Mutating a minibinder against the laminin G-like domain of collagen XXVII

The target is the laminin G-like domain of rat collagen alpha-1(XXVII). The site spans several strands and neighbouring loops, mixing hydrophobic side chains with arginines and histidines.

Target sequence: PSGFIFTQRAKLQAPTTNVLPTTLGRELALVLSLCSHRVNHAFLFAIRSRKHRLQLGLQFLPGRTLVHLGPRQSVAFDLDVHDGRWHHLALELRGRTVTLVTACGQHRVPVPLPSRRDSMLDPQGSFLLGKMNPRAVQFEGALCQFSIHPVAQVAHNYCAHLRERC

Starting minibinder, 64 residues: MSKELKKAKEKYDDIADDRLEYRTSGDNSPAMKAKIKRLEKELIKIQKKHFPDDPPPRFYDDDN

Backbone model:
């Protein structure tokens, strides 16, 4: 597809198992290509348990990007997506480290988790794209690449997984 | 892990979820801001009491 524009409330909610690989383990890679059109605090996506607890989410703040790995655990990166430019990046979750990968693998910023992750995604949970819950503020922007890979190493050569056109 | 510690983690997680949902609701009223601040204080209290070896919570909000 040629890319997605988020200009209004998105109704993209699906069971977690429909979005994630069927054999998802404790590691993953997220490959993104996006351009934000609104400065806010929106989540690009959230994965929530059947009890609606946040298990994994990516949140864009002014001047920062947060990766949420549960209610007690988040890590922050000095990545500001609200500058009107396209951002192409990967996130690697492996072991007790979250790594932001940019410049097609040439820049890698590893950040350790503050405590041990309670790691298993709830197979009866849900995936939401563009917001953390139906009433939350909406990510607004263009999304050209969004893919989740069960092999964390994909993050280190993520430019091979980017679409050539949007 | 002790029973007391497990209960403290569950309480912390409930409060942290609530805080984040309120923070992302789009409601910026003074009442909502006060509610968020009360939750932040409770999270700090639980961390200091039950998880002192963990780093203090960071909230990363514009209106700290």
């Amino acid at each position: 597809p040629s890319g997605f524009i988020f200009t209004q409330r998105a109704k993209l909610q699906a069971p977690t198992t429909n979005v994630l690989p069927t054999t998802l383990g404790r590691e993953l890679a997220l490959v993104l290509s996006l351009c934000s059109h609104r400065v806010n605090h929106a989540f690009l996506f959230a994965i929530r348990s059947r009890k609606h607890r946040l298990q994994l989410g990516l949140q864009f703040l002014p001047g920062r990007t947060l990766v949420h790995l549960g209610p007690r655990q988040s890590v922050a990166f000095d990545l500001d997506v609200h500058d009107g430019r396209w951002h192409h990046l990967a996130l690697e979750l492996r072991g007790r480290t979250v790594t932001l990968v940019t410049a097609c693998g040439q820049h890698r910023v590893p950040v350790p988790l503050p405590s041990r992750r309670d790691s298993m995604l709830d197979p009866q949970g849900s995936f939401l794209l563009g917001k953390m819950n139906p009433r939350a503020v909406q990510f607004e922007g263009a999304l050209c690449q969004f893919s989740i890979h069960p092999v964390a190493q994909v993050a280190h050569n993520y430019c091979a997984h980017l679409r050539e056109r949007c | 892990m002790s029973k007391e510690l497990k209960k403290a983690k569950e309480k912390y997680d409930d409060i942290a979820d609530d805080r984040l949902e309120y923070r992302t609701s789009g409601d910026n009223s003074p009442a909502m801001k006060a509610k968020i601040k009360r939750l932040e204080k409770e999270l700090i209290k639980i961390q200091k009491k039950h998880f002192p070896d963990d780093p203090p919570p960071r909230f990363y909000d514009d209106d700290n």

All structures and effects on binding described here come from computation, not experiment. Mutations always refer to the binder, and each candidate is made from and compared with the best design so far.

What does T24L+D62L do? Binder T24, in the first helix, lies against target F43 and M132 and shares a backbone hydrogen bond with V137, while binder loop residue D62 has no steady partner. Predicted affinity decreases sharply. No reliable bound arrangement emerges, so there are no new contacts to interpret, though leucine may be too bulky at position 24.

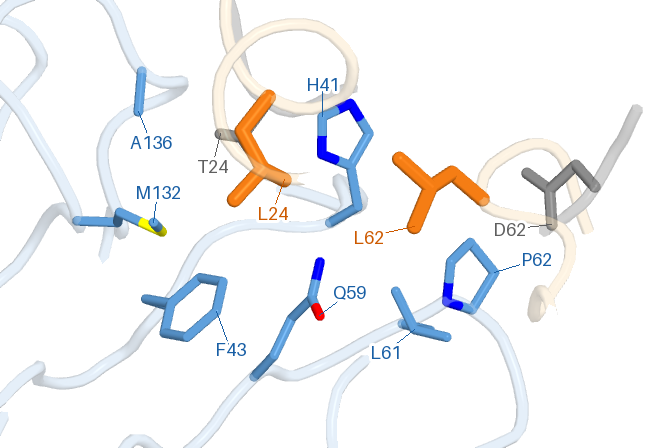
T24L+D62L near target F43, L61 and M132, with old side chains gray, new ones orange and target residues blue. Here and below, any dashes link polar atoms that lie close in one sampled model; the text counts only contacts that most of the models share.

How does L20K+D62R fare, given that binder L20 rests on target F43, H68 and M132 and binder D62 is free? This candidate is expected to be a far weaker binder and cannot be placed with confidence. A likely cause is the cost of pressing a charged lysine into a largely hydrophobic patch.

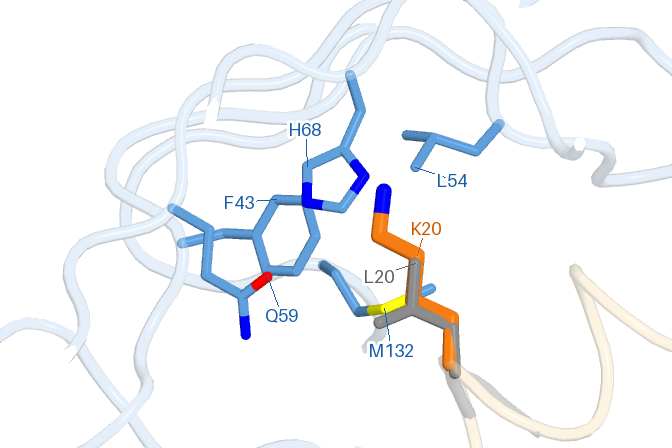
L20K overlaid on the earlier design's pose, beside target F43, H68 and M132.

What about T24I+P55I, replacing the threonine on target F43 and M132 and a loop proline that touches target P114? It ranks far lower, and its position on the target is uncertain. Extra bulk at 24 or the loss of proline's rigidity could be responsible.

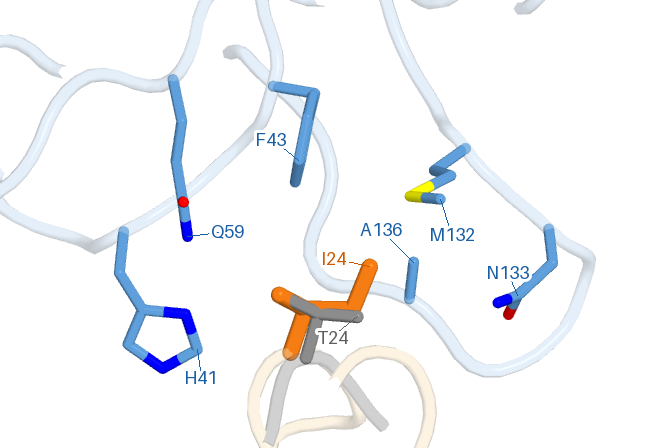
T24I with target H41, F43 and M132.

What follows from A16N+R58F, where binder A16 just grazes target P71 and binder R58 makes no lasting contact? Predicted affinity increases, and both mutations are carried forward. Binder N16 hydrogen-bonds to the backbone of target P71, plausibly anchoring the helix, while F58 has no steady partner. Binder F51 and D62 also gain contacts with target R72 and H41, respectively. Neither mutation can be credited alone.

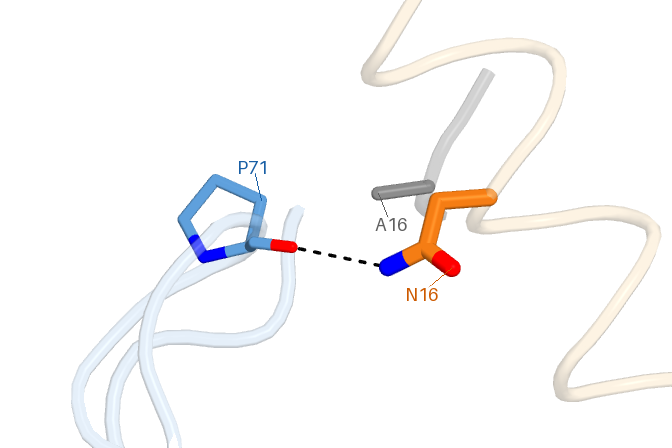
A16N beside target P71.

How does K9E+D13E compare? Binder K9 lies against the like-charged target R72, and binder D13 forms a salt bridge with that arginine while touching target R53 and P71. The pair is predicted to strengthen binding and is kept. Binder E9 and D54 now form salt bridges with target R72, and E13 with target R53, so better charge matching may contribute. In the binder's loop, F58 takes over from Y60 on target L66 and A76.

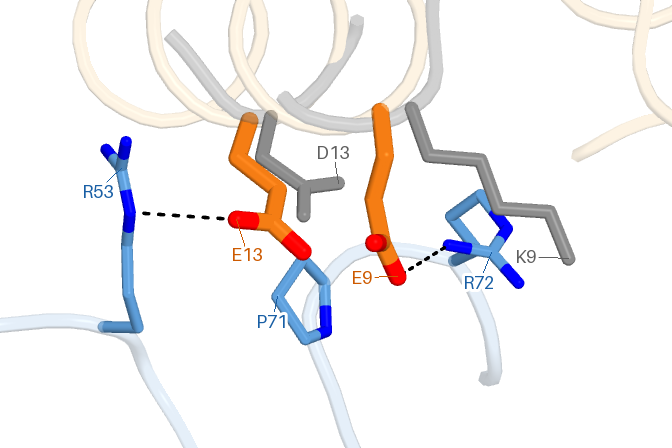
K9E+D13E among target R53, P71 and R72.

What happens with E13L+E21M, which replaces glutamates paired with target R53 and R135, respectively? Predicted affinity is much lower. Binder L13 still touches target R53 and P71, and M21 only brushes target N133. Losing the salt bridges is the probable cost, even though binder E10 steps in to pair with target R53.

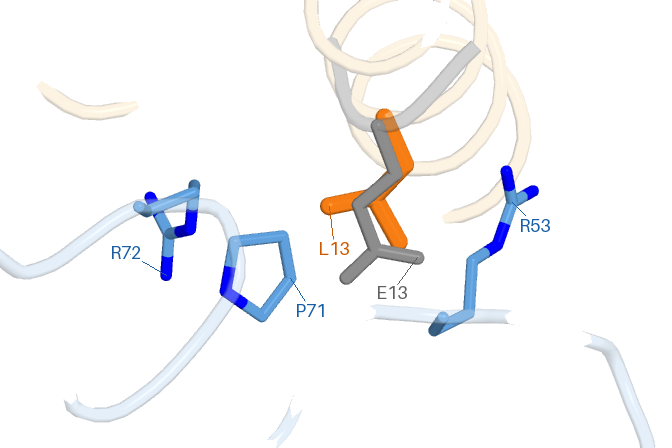
E13L with target R53, P71 and R72.

And E9D+L20K, altering a salt bridge partner of target R72 and the leucine on target F43 and M132? This candidate ranks far lower, with no dependable model of the complex. Aspartate may fall short of the arginine, but L20K is the stronger suspect, since both candidates carrying it fare alike.

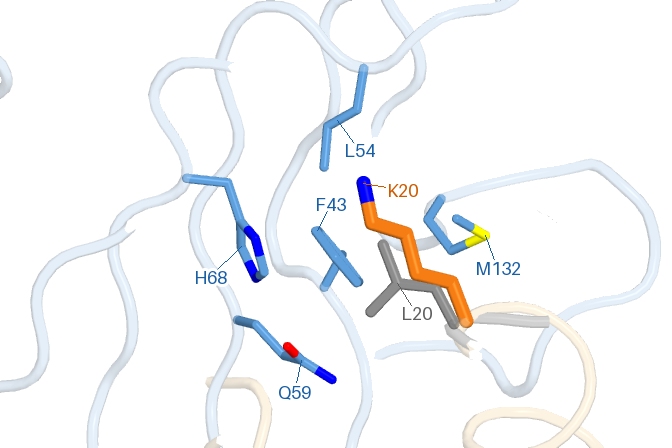
L20K superimposed on the earlier design's pose, near target F43, L54 and M132.

Where does R23Q+Y60G land, when binder R23 touches target H41 and binder Y60 covers target H41, L61 and P62? Predicted affinity is about the same, and the best design so far stays. Binder Q23 keeps the histidine contact and adds a hydrogen bond to target Q59, whereas G60 hardly reaches target L61. A gain and a loss may be cancelling.

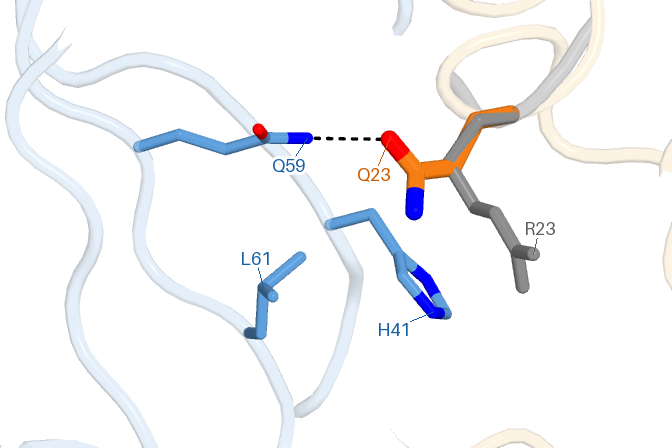
R23Q beside target H41, Q59 and L61.

What is the effect of E10D+E21K? Binder E10 skims target R53, and binder E21 pairs with target R135. The ranking is essentially unchanged, and neither mutation is kept. Binder D10 remains peripheral, and K21 gives up the salt bridge for a faint contact with target N133. That bridge seems dispensable here, which points to E13L as the costlier half of E13L+E21M.

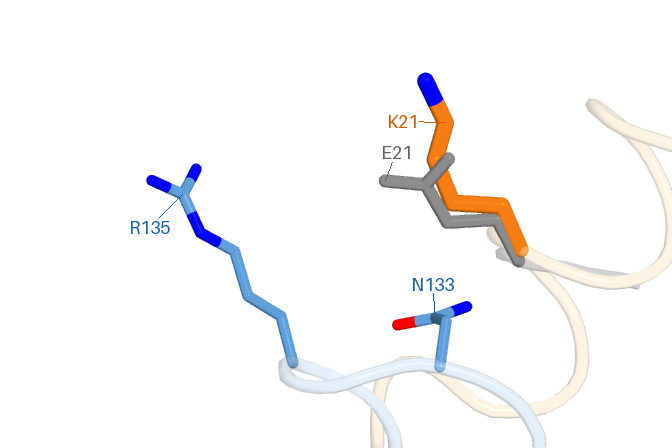
E21K with target N133 and R135.

How about S25D+D54I, in the binder's loops, where S25 grazes target V137 and D54 forms a salt bridge with target R72? It is predicted to weaken binding greatly. Binder D25 stays marginal, I54 only brushes target R72, P114 and S115, and R23 leaves target H41. Removing an acid beside the arginine is a plausible cause, though S25D may share the blame.

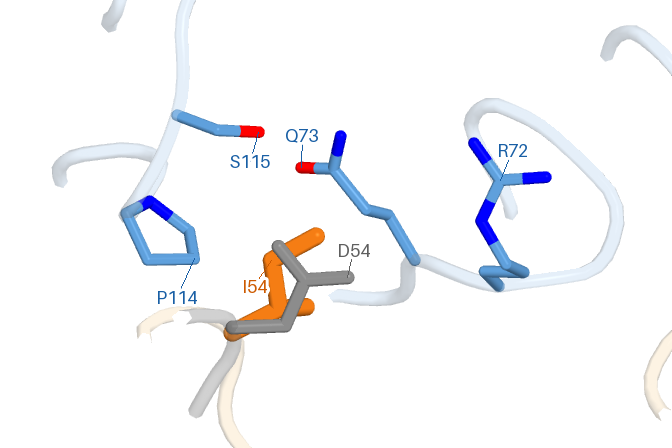
D54I near target R72, P114 and S115.

What comes of Y12K+N16Y, replacing the tyrosine against target R72 and the asparagine bonded to the backbone of target P71? Predicted affinity decreases steeply. Binder K12 brings a positive charge close to target R72, and Y16 lies on target P71 and R72 without the hydrogen bond. Contacts elsewhere shift too, but repulsion and the missing bond probably outweigh the new packing.

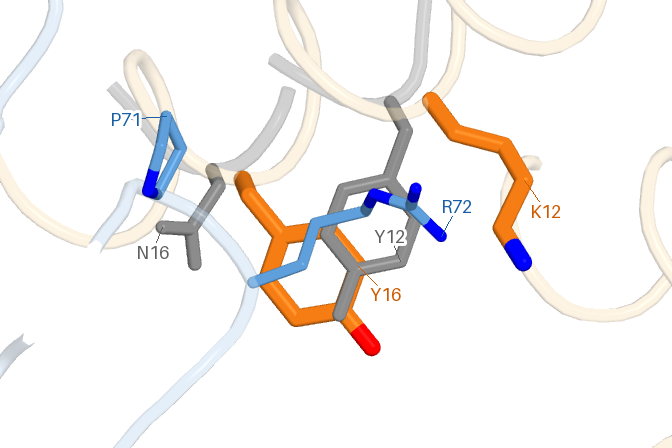
Y12K+N16Y beside target P71 and R72.

What does E9K+R23Q bring, given that binder E9 pairs with target R72 and binder R23 leans on target H41? This candidate ranks higher and becomes the best design so far. Binder Q23 again hydrogen-bonds to target Q59. The restored K9 sits by target R72, which loses binder D54 and F51 but gains a salt bridge with binder E13. Binder Y60 also bonds to the backbone of target P62. These new polar contacts may outweigh the repulsion, although the mutations' separate effects are unknown.

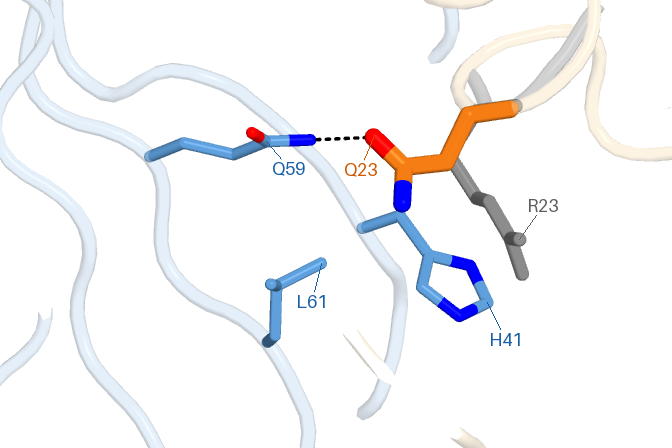
R23Q with target H41, Q59 and L61.

How does E10D+E13K perform, with binder E10 at the fringe of target R53 and binder E13 bridging target R53 and R72? It is expected to be a much weaker binder, and no trustworthy placement is found. Because E10D was tolerated earlier, the likelier problem is a lysine between two arginines.

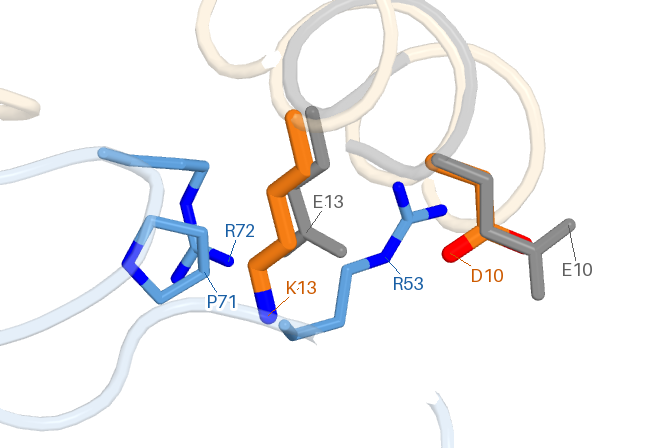
E10D+E13K laid onto the earlier design's pose, with target R53, P71 and R72.

What about E10R+L20P, changing that same fringe glutamate and the leucine on target F43, H68 and M132? Predicted affinity is far lower, and the complex is not confidently modelled. Proline probably distorts the helix and removes hydrophobic contact, while arginine may repel target R53.

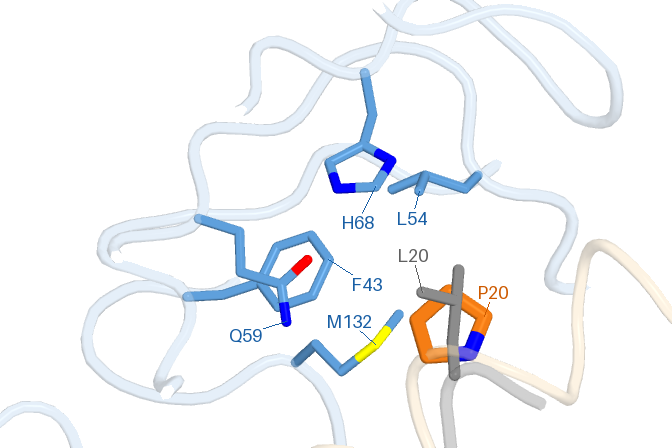
L20P near target F43, H68 and M132.

What does T24M+Y60F do? Binder T24 contacts target F43 and V137, while binder Y60 lies along target L61, P62 and R64 and bonds to the P62 backbone. The candidate ranks far lower. Binder M24 keeps its backbone bond and adds target H41 and M132, but L20 loses target F43 and H68. Binder F60 loses the hydrogen bond and target R64. Methionine may crowd out the leucine, consistent with the other large replacements at 24, and the missing tyrosine hydroxyl may also matter.

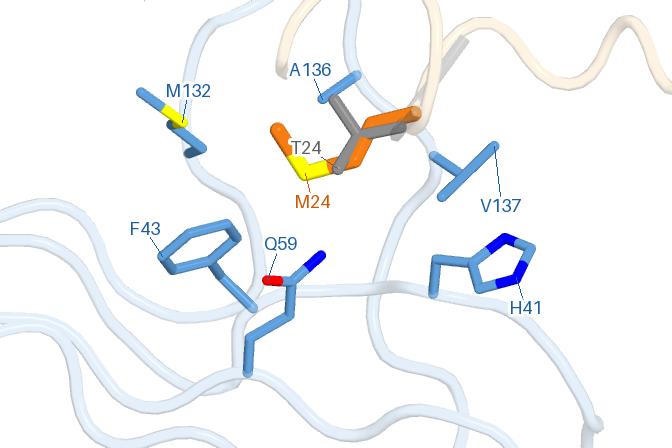
T24M among target H41, F43, M132 and V137.

How does K9R+E21K fare, replacing the lysine against target R72 and the glutamate paired with target R135? Predicted affinity decreases greatly, and without a reliable bound structure, contacts cannot explain why. E21K was tolerated in an earlier background, so the bulkier arginine or the combined positive charge may be at fault.

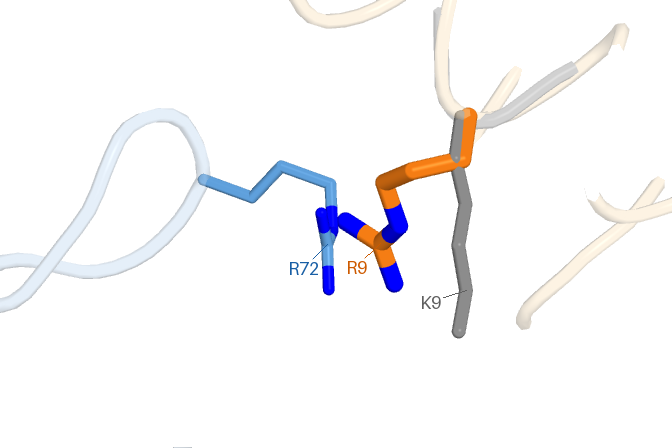
K9R overlaid on the earlier design's pose, beside target R72.

Which design ranks highest overall? It is the one produced by E9K+R23Q, which differs from the start by D13E+A16N+R23Q+R58F. Its predicted affinity is far higher than the start's, and its interface is modelled with confidence.

Final sequence: MSKELKKAKEKYEDINDDRLEYQTSGDNSPAMKAKIKRLEKELIKIQKKHFPDDPPPFFYDDDN

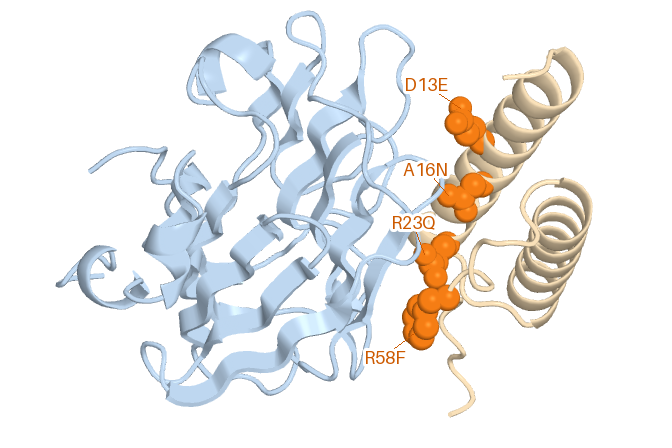
The whole final complex, with the target pale blue, the binder pale orange and side chains that differ from the start as orange spheres.

What does this target want from a binder? The predictions favor a helix with acidic residues at 13, 14 and 17 facing target R53, and a glutamate at 13 that also reaches target R72. They favor Y12 against that same arginine, N16 and Q23 for hydrogen bonds to target P71 and Q59, and L20 beside a compact T24 on the hydrophobic patch around target F43. In the binder's loop, P55 meets target P114, and aromatic F58 and Y60 cover the surface around target L61, R64 and L66.

Because mutations came in pairs, single-position lessons remain inferences. The predictions argue against lysine or proline at binder position 20, larger hydrophobic residues at 24, losing the acid at 13, and replacing Y12 and N16 together with lysine and tyrosine. Charge matching is not the whole story, since the top-ranked design keeps K9 beside a target arginine.